Variants of a minibinder against a bacterial dTDP-fucosamine acetyltransferase

The starting design was a 90-residue minibinder set against dTDP-fucosamine acetyltransferase, a bacterial enzyme. Nothing here was measured; every structure and every outcome is a computed prediction.

Target sequence: MLVRVAQSTDIEMMFDIRTSVTENHQSREEIAELGITPESIAATLATDCCAWIAELAGQSVGFAIANATEATIFGIFVLPKFEGQGAGRALMQAAETWLWSQGLDEIWLLTGNDPSLRAYGFYQHLDWLLTEVVAEGEYAGEAKFTKRRQPCELAS

Starting binder sequence: SAAQAAENARRKAKAKELAAVLKKALKKAPKNKKLNPPYRKAKRLIKSGKVPSQSFLATVTFYLFLLFPGVDPAKSDYPLSFDDFDDDDN

Computed backbone of the complex, before any changes:
């Protein structure tokens, strides 16, 4: 399993992955009607975001996107055929490492508060802590997970 | 500077574009709680003439890319990170 920083030439592959699923399917034309094109994604990534590609045997099988200003991971996508092979863990570790390198001490995300969801157990297994179930407002009922930067082990 | 003024204008135009897209998406899914806060924030920024932050524009862009507007976000593995929206209901 290889994880690398996405370059502008990888954005077409991210669209291929996003449009290749039957669940929650969107065509490139439908995504373009939302103003979302390879060019607009490239321009957006060139700011305070970063993205990563996971590869298995030369095939791109997933990606993740994070934003330093928001101190969060926007999303992680692993093709269902390749789940359970470490891509999700590797993508999360890359995103977390990058967020720490941006000077952040704490990062967060929201997910559905349902222990049966894959994402819920996945974040707990990666040492994210459930710190809040949002009590009020439009996100009421969502689970907020947080993670603090761990001190580096010193090798000398 | 002329470059900063041009960037500010591009951000304002992008916010108007995203607000129009969010409005159409909310017509199809009027109770989608994930889309309503960014739509209200985009409307507020447009009304006030304030320049949207790049992080706000990025968040909406990737939110639309990762989640089809008619999809229930509770069935998705993607984290969604819109906290602290001020509501402009007037």
């Amino acid at each position: 399993m290889l994880v690398r920083v996405a370059q502008s030439t990888d954005i077409e592959m991210m669209f291929d992955i996003r449009t290749s699923v039957t669940e929650n399917h969107q065509s490139r034309e439908e995504i373009a009607e939302l103003g979302i094109t390879p060019e607009s994604i490239a321009a957006t990534l060139a700011t305070d975001c970063c993205a990563w590609i996971a590869e298995l045997a030369g095939q791109s099988v997933g990606f993740a996107i994070a934003n330093a200003t928001e101190a969060t991971i926007f999303g992680i996508f692993v093709l269902p055929k390749f789940e359970g092979q470490g891509a999700g863990r590797a993508l999360m570790q890359a995103a977390e490492t990058w967020l720490w390198s941006q000077g952040l001490d704490e990062i967060w995300l929201l997910t559905g508060n349902d222990p049966s969801l894959r994402a819920y157990g996945f974040y707990q297994h990666l040492d994210w802590l459930l710190t809040e179930v949002v009590a009020e407002g439009e996100y009421a009922g969502e689970a907020k997970f947080t993670k603090r930067r761990q001190p580096c082990e010193l090798a000398s | 500077s002329a470059a900063q003024a041009a960037e500010n204008a591009r951000r304002k135009a992008k916010a108007k574009e995203l607000a129009a897209v969010l409005k159409k998406a909310l017509k199809k899914a009027p109770k989608n709680k994930k889309l309503n806060p960014p739509y209200r924030k985009a409307k507020r920024l447009i009304k006030s003439g304030k320049v949207p932050s790049q992080s706000f524009l990025a968040t909406v862009t990737f939110y639309l890319f990762l989640l089809f507007p008619g999809v229930d976000p509770a069935k998705s593995d993607y984290p969604l990170s819109f906290d602290d929206f001020d509501d402009d209901d007037n």

The binder sat with its third helix against a largely hydrophobic surface. Its Phe62 lay among target Ile41, Thr44, Leu45, Cys49, Ile65 and Phe74, with binder Phe65 and Leu66 settled alongside. From the second helix, Lys34 formed a salt bridge with target Glu142, and from the first, Val21 rested on target Leu34. A long loop after the third helix touched target Asn24, Gln26 and Gly75. Each mutant carried one change to the binder and was compared with the incumbent, the best design at that point.

The first mutant changed lysine 33 to isoleucine, and predicted binding was sharply reduced. The lysine, in a loop, had only grazed target Glu138 and Tyr139, yet the mutant could not be placed reliably on the target. A positive charge may have suited that acidic neighborhood, but such light contact did not explain so large a loss.

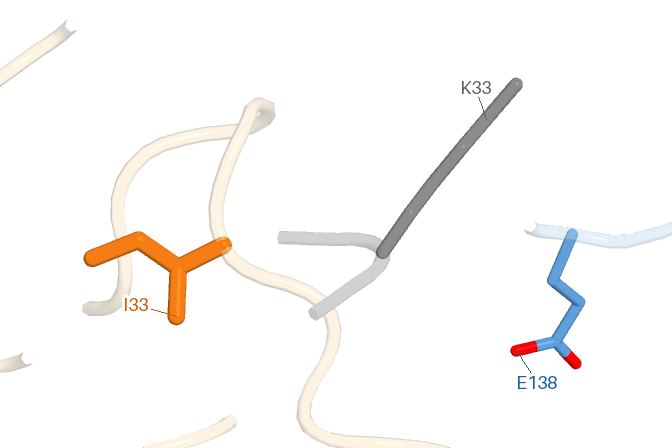
Lysine 33 to isoleucine, laid onto the earlier pose near target Glu138, with the old side chain gray, the new one orange and the target blue. Here and below, any dashes link polar atoms that lie close in one sampled model; a bond that most other predictions lack is treated as absent in the text.

Modelled binding by the phenylalanine 68 to proline mutant far surpassed that of the incumbent. In the loop just past the third helix, the phenylalanine had leaned on target Gln26. Proline kept that contact and added target Asn24, while binder Ala74 reached target Gly141. Proline restricts the backbone, so it may have steered the loop along the target. This mutant became the incumbent.

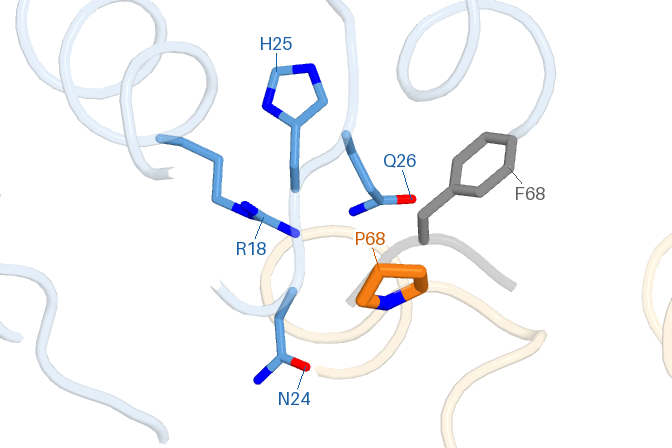
Phenylalanine 68 to proline, with target Arg18, Asn24, His25 and Gln26.

The alanine 58 to methionine mutant looked like a step backward in the prediction. From the third helix, alanine had only skimmed target Thr44, Cys49, Asn67 and Phe74, and methionine pressed against all of them. However, binder Ser55 lost its packing with target Thr69 and Glu70, and new contacts from binder Phe82 and Asp84 did not compensate. The longer side chain may have disturbed the seating of the helix.

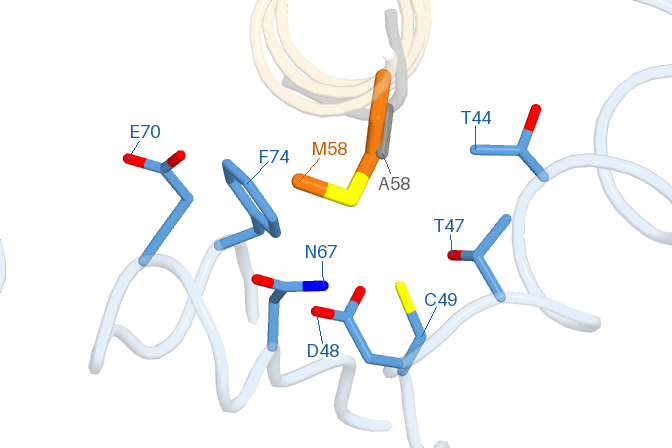
Alanine 58 to methionine, with target residues including Thr44, Cys49, Asn67 and Phe74.

As a result of changing valine 21 to glycine, predicted affinity was gained. This first-helix position gave up most of its contact with target Leu34. Elsewhere, binder Lys24 made a hydrogen bond to the backbone of target Glu33, binder Pro79 paired backbones with target Ile76, and binder Leu80 met target Ala119. Removing bulk perhaps let the binder settle differently. The glycine was carried forward.

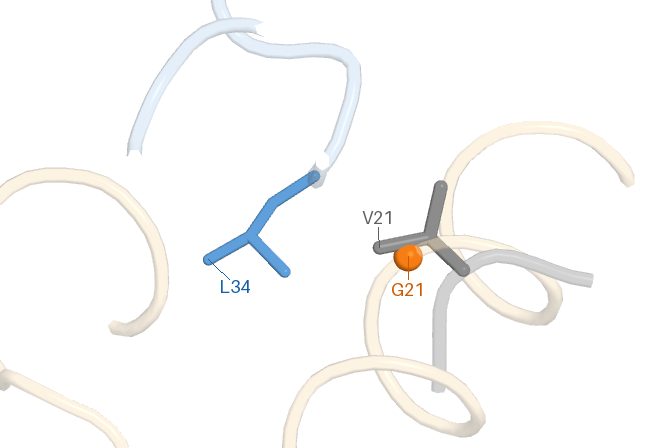
Valine 21 to glycine, beside target Leu34.

Computed binding after changing lysine 34 to asparagine was reduced. The salt bridge from the second helix to target Glu142 became a hydrogen bond, and binder Pro79 and Leu80 lost their recently gained contacts. A short, neutral amide was probably a poorer partner for the carboxylate than the long, charged lysine.

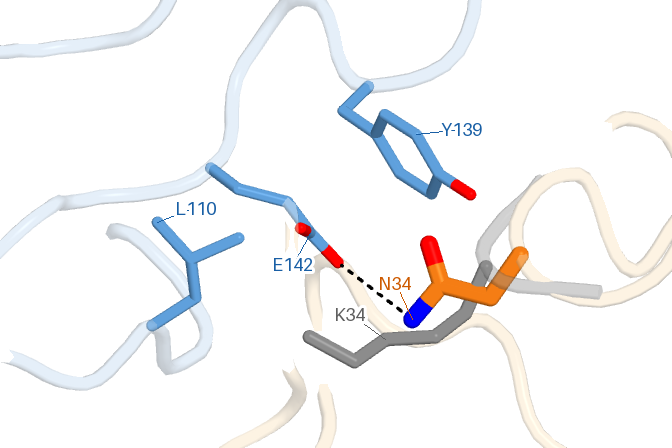
Lysine 34 to asparagine, with target Leu110, Tyr139 and Glu142.

Predicted binding by the leucine 67 to methionine mutant resembled that of the incumbent. Either side chain at this loop position only brushed target Arg18 and Gln26, so exchanging similar hydrophobic groups presumably had little to alter. Leucine stayed.

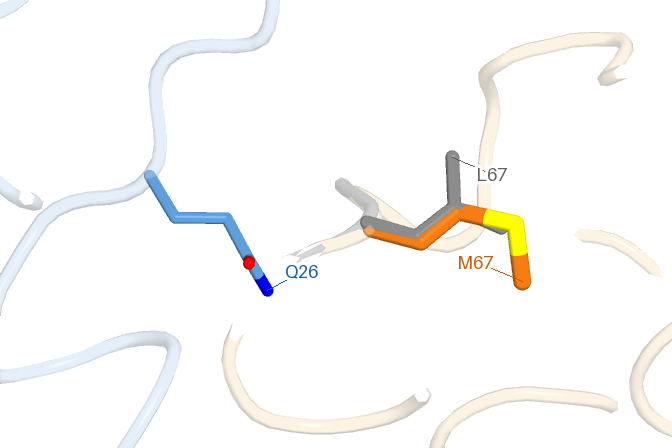
Leucine 67 to methionine, near target Gln26.

Honestly, the aspartate 89 to alanine mutant looked like a wash in the model. Neither residue, near the end of the chain, held a lasting contact with the target, and the negative charge there seemed dispensable. The change was not kept.

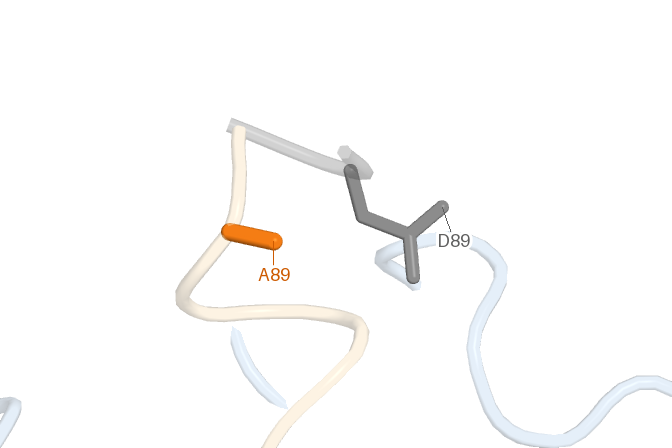
Aspartate 89 to alanine, with the old binder laid onto the new pose and no target residue close enough to draw.

With lysine 14 changed to leucine, predicted affinity was neither gained nor lost. A glancing contact from the first helix to target Ser40 gave way to an equally faint one with target Thr44. Leucine apparently found too little surface to bury, and the incumbent stood.

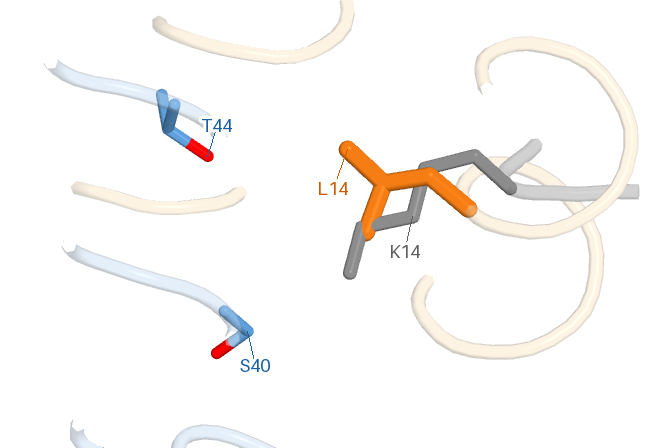
Lysine 14 to leucine, with target Ser40 and Thr44.

Binding after changing leucine 66 to valine was predicted to weaken. At the end of the third helix, leucine had spanned target Phe63, Phe74 and Phe77. Valine kept the backbone hydrogen bond to target Arg18 but, of those rings, reached only Phe77. Binder Asp77 also lost hydrogen bonds to the backbone of target Arg118 and Ala119. Valine was likely too short to fill the aromatic cluster.

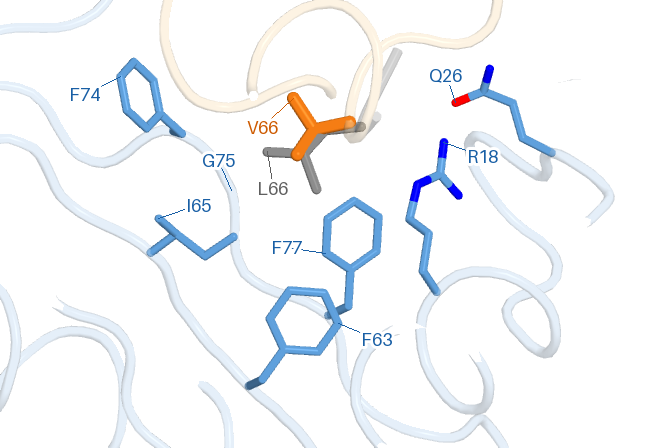
Leucine 66 to valine, with target residues including Arg18, Phe63, Phe74 and Phe77.

Computed binding by the aspartate 83 to proline mutant surpassed that of the incumbent. The loop aspartate had formed a salt bridge with target Arg118 but also sat close to the like charge of target Glu83. Proline lay against target Trp108 instead, the pose shifted, and binder Ala74 gained a backbone hydrogen bond with target Gly112. Relief of repulsion, a stiffer loop and ring-on-ring packing could each have contributed. This became the new incumbent.

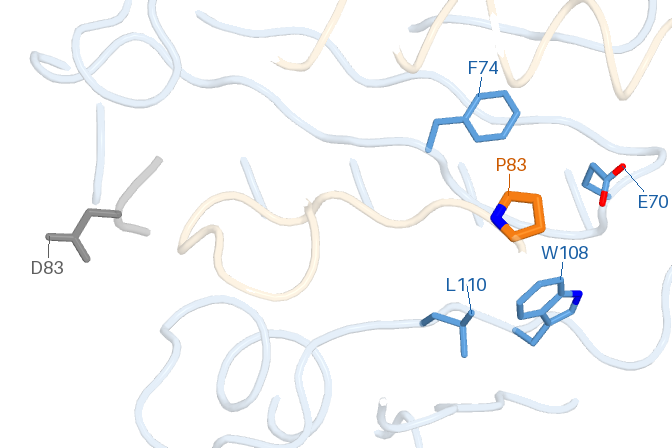
Aspartate 83 to proline, with the old binder laid onto the new pose near target Glu70, Phe74, Trp108 and Leu110.

The alanine 74 to serine mutant looked no better or worse in the prediction. Both loop residues rested against target Glu142 and hydrogen-bonded to target Gly112. That bond joined two backbones, which may be why an added hydroxyl made no difference. Alanine was retained.

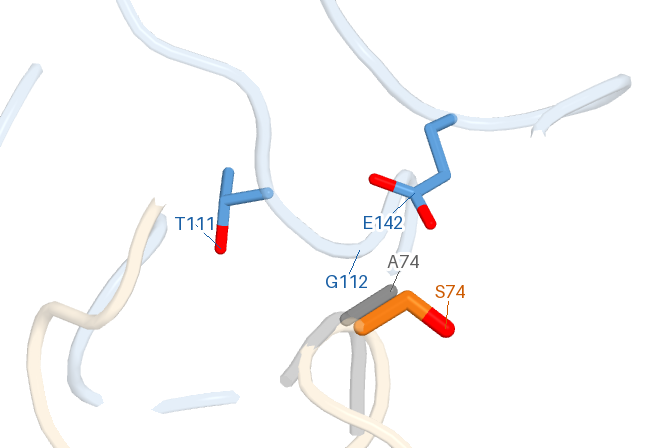
Alanine 74 to serine, with target Thr111, Gly112 and Glu142.

Changing phenylalanine 65 to methionine left expected affinity about where it was. From the third helix, the ring had occupied a pocket lined by target Phe15, Arg18, Ile31, Ile36, Ile41, Phe63 and Ile65. Methionine still met target Phe15, Ile36 and Ile41 and kept the backbone hydrogen bond to Arg18. A flexible nonpolar chain seemed an adequate filler despite its narrower contact, but the incumbent kept phenylalanine.

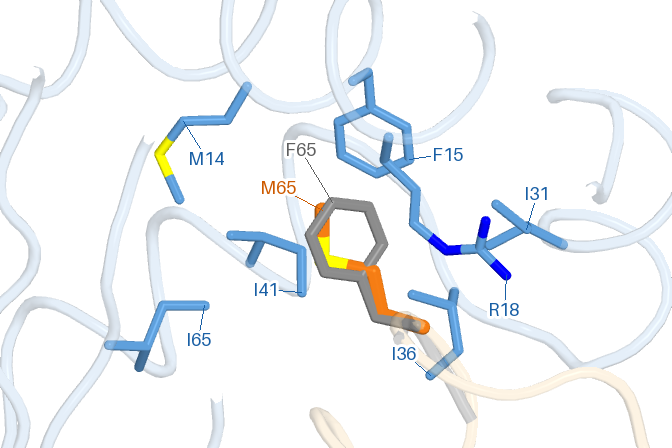
Phenylalanine 65 to methionine, with target residues including Phe15, Arg18, Ile36 and Ile41.

Predicted binding after changing phenylalanine 65 to aspartate fell steeply. The ring's seat in the pocket gave way to no dependable arrangement of the complex at all. Burying a short carboxylate among mostly nonpolar side chains is costly, and target Arg18 apparently could not offset that cost.

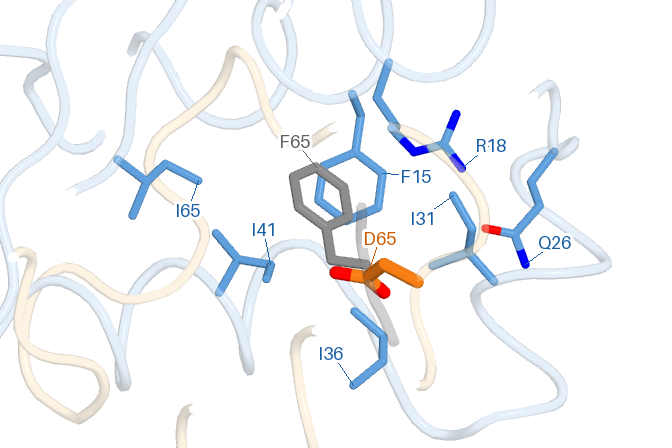
Phenylalanine 65 to aspartate, laid onto the earlier pose among target residues including Phe15, Arg18, Ile31, Ile36 and Ile41.

Modelled binding by the tyrosine 78 to isoleucine mutant was close to that of the incumbent. In the long loop, isoleucine preserved the tyrosine's contacts with target Glu23 and Phe77 and traded target Val21 for Asn24. Nonpolar bulk seemed sufficient here, without a ring or hydroxyl. Tyrosine remained in place.

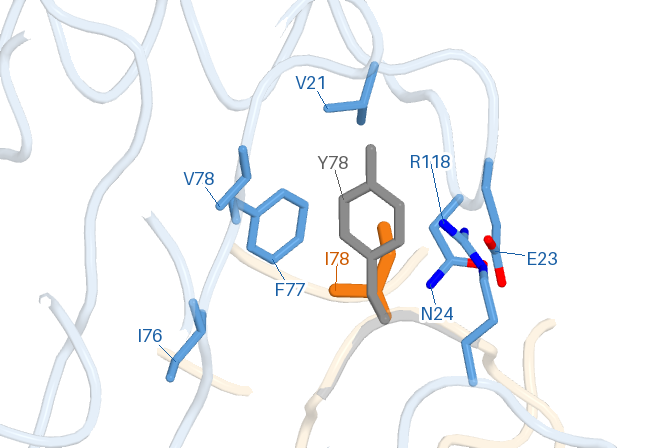
Tyrosine 78 to isoleucine, with target residues including Val21, Glu23, Asn24 and Phe77.

The proline 38 to phenylalanine mutant looked like an improvement in the model. Neither residue touched the target consistently, and the only new contact was far along the chain, between binder Pro83 and target Glu70. The contacts did little to explain the gain, though removing a proline may have steadied the second helix. The change joined the incumbent.

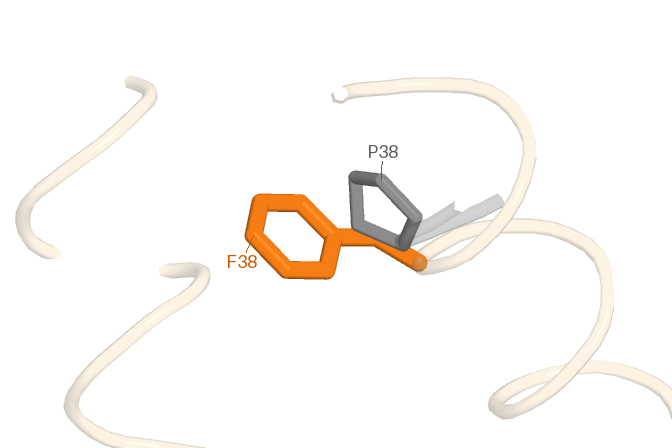
Proline 38 to phenylalanine, with no target residue near enough to show.

As a result of changing proline 83 to valine, predicted affinity declined. Proline had nestled against target Glu70 and Trp108, whereas valine hardly reached target Arg118. The salt bridge from binder Lys34 to target Glu142 also disappeared. Since valine is uncharged too, proline's advantage probably involved its ring or backbone restraint, beyond the absence of a charge.

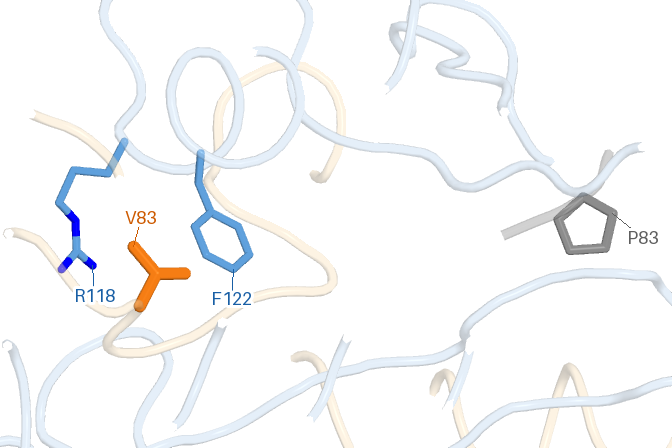
Proline 83 to valine, with the old binder laid onto the new pose near target Arg118 and Phe122.

Computed binding after changing phenylalanine 65 to tyrosine was greatly reduced. Where phenylalanine had filled the hydrophobic pocket, the mutant yielded no trustworthy placement. Tyrosine adds only a hydroxyl, so the pocket may have lacked either room or a hydrogen-bonding partner for it. That reading also fitted the tolerance of methionine and the rejection of aspartate.

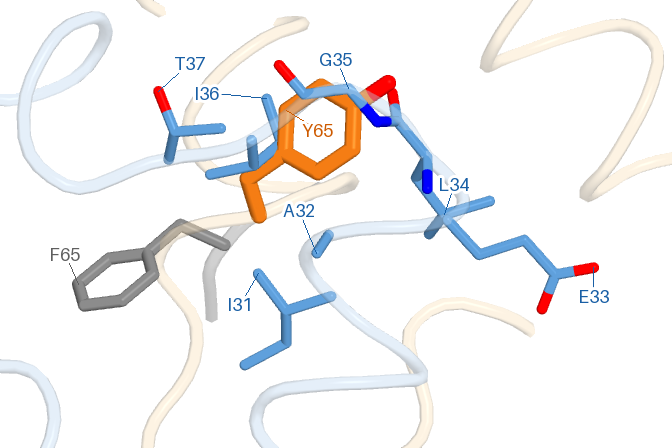
Phenylalanine 65 to tyrosine, laid onto the earlier pose beside target Ile31 through Thr37.

Predicted binding by the phenylalanine 85 to valine mutant resembled that of the incumbent. The ring, in the binder's tail, had rested on target Glu70, and valine found no regular partner. That contact appeared to be worth little, and the change was left out.

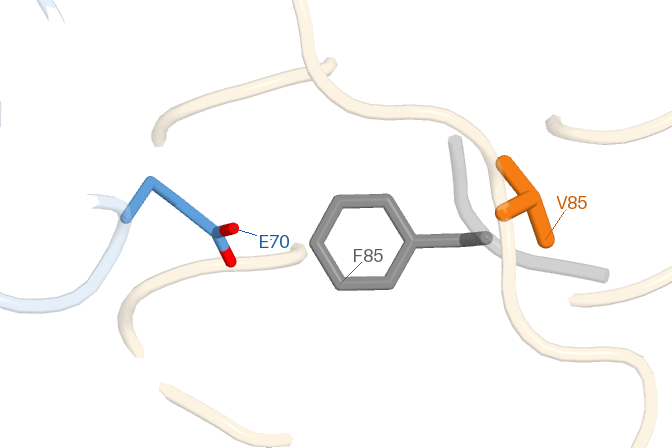
Phenylalanine 85 to valine, near target Glu70.

The best design overall combined valine 21 to glycine, proline 38 to phenylalanine, phenylalanine 68 to proline and aspartate 83 to proline. It was predicted to bind far better than the start, with a confidently modelled interface.

Final binder sequence: SAAQAAENARRKAKAKELAAGLKKALKKAPKNKKLNPFYRKAKRLIKSGKVPSQSFLATVTFYLFLLPPGVDPAKSDYPLSFPDFDDDDN

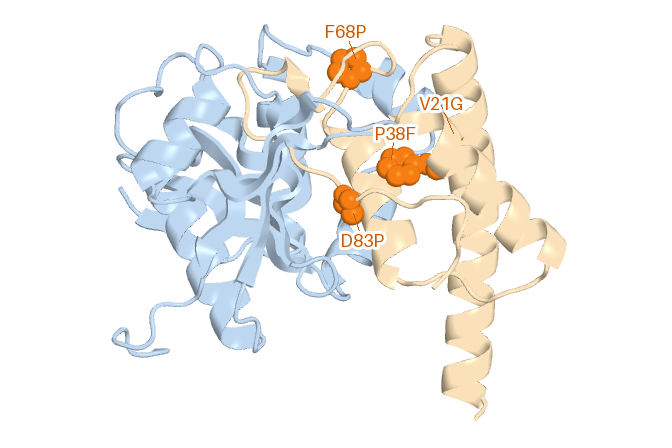
The whole final complex, with the target pale blue, the binder pale orange and the side chains that differ from the start as orange spheres.

Against this target, the predictions favor a binder helix that lays Phe62, Phe65 and Leu66 into the hydrophobic surface around target Ile41, Phe63, Ile65 and Phe74, although Phe62 itself was never varied. They favor a large, nonpolar side chain at binder position 65, either phenylalanine or methionine, with leucine's reach at 66 and small residues at 58 and 21. Lysines are preferred at binder positions 33 and 34, near target Glu138 and Glu142. The long loop extends the interface through backbone hydrogen bonds and does best with proline at 68, against target Asn24 and Gln26, and at 83, against target Glu70 and Trp108. Away from the interface, phenylalanine is favored over proline at binder position 38.

The predictions argue most strongly against aspartate or tyrosine at binder position 65 and isoleucine at 33, and also against methionine at 58, asparagine at 34 and valine at 66 or 83. They were indifferent to the changes tried at binder positions 14, 67, 74, 78, 85 and 89.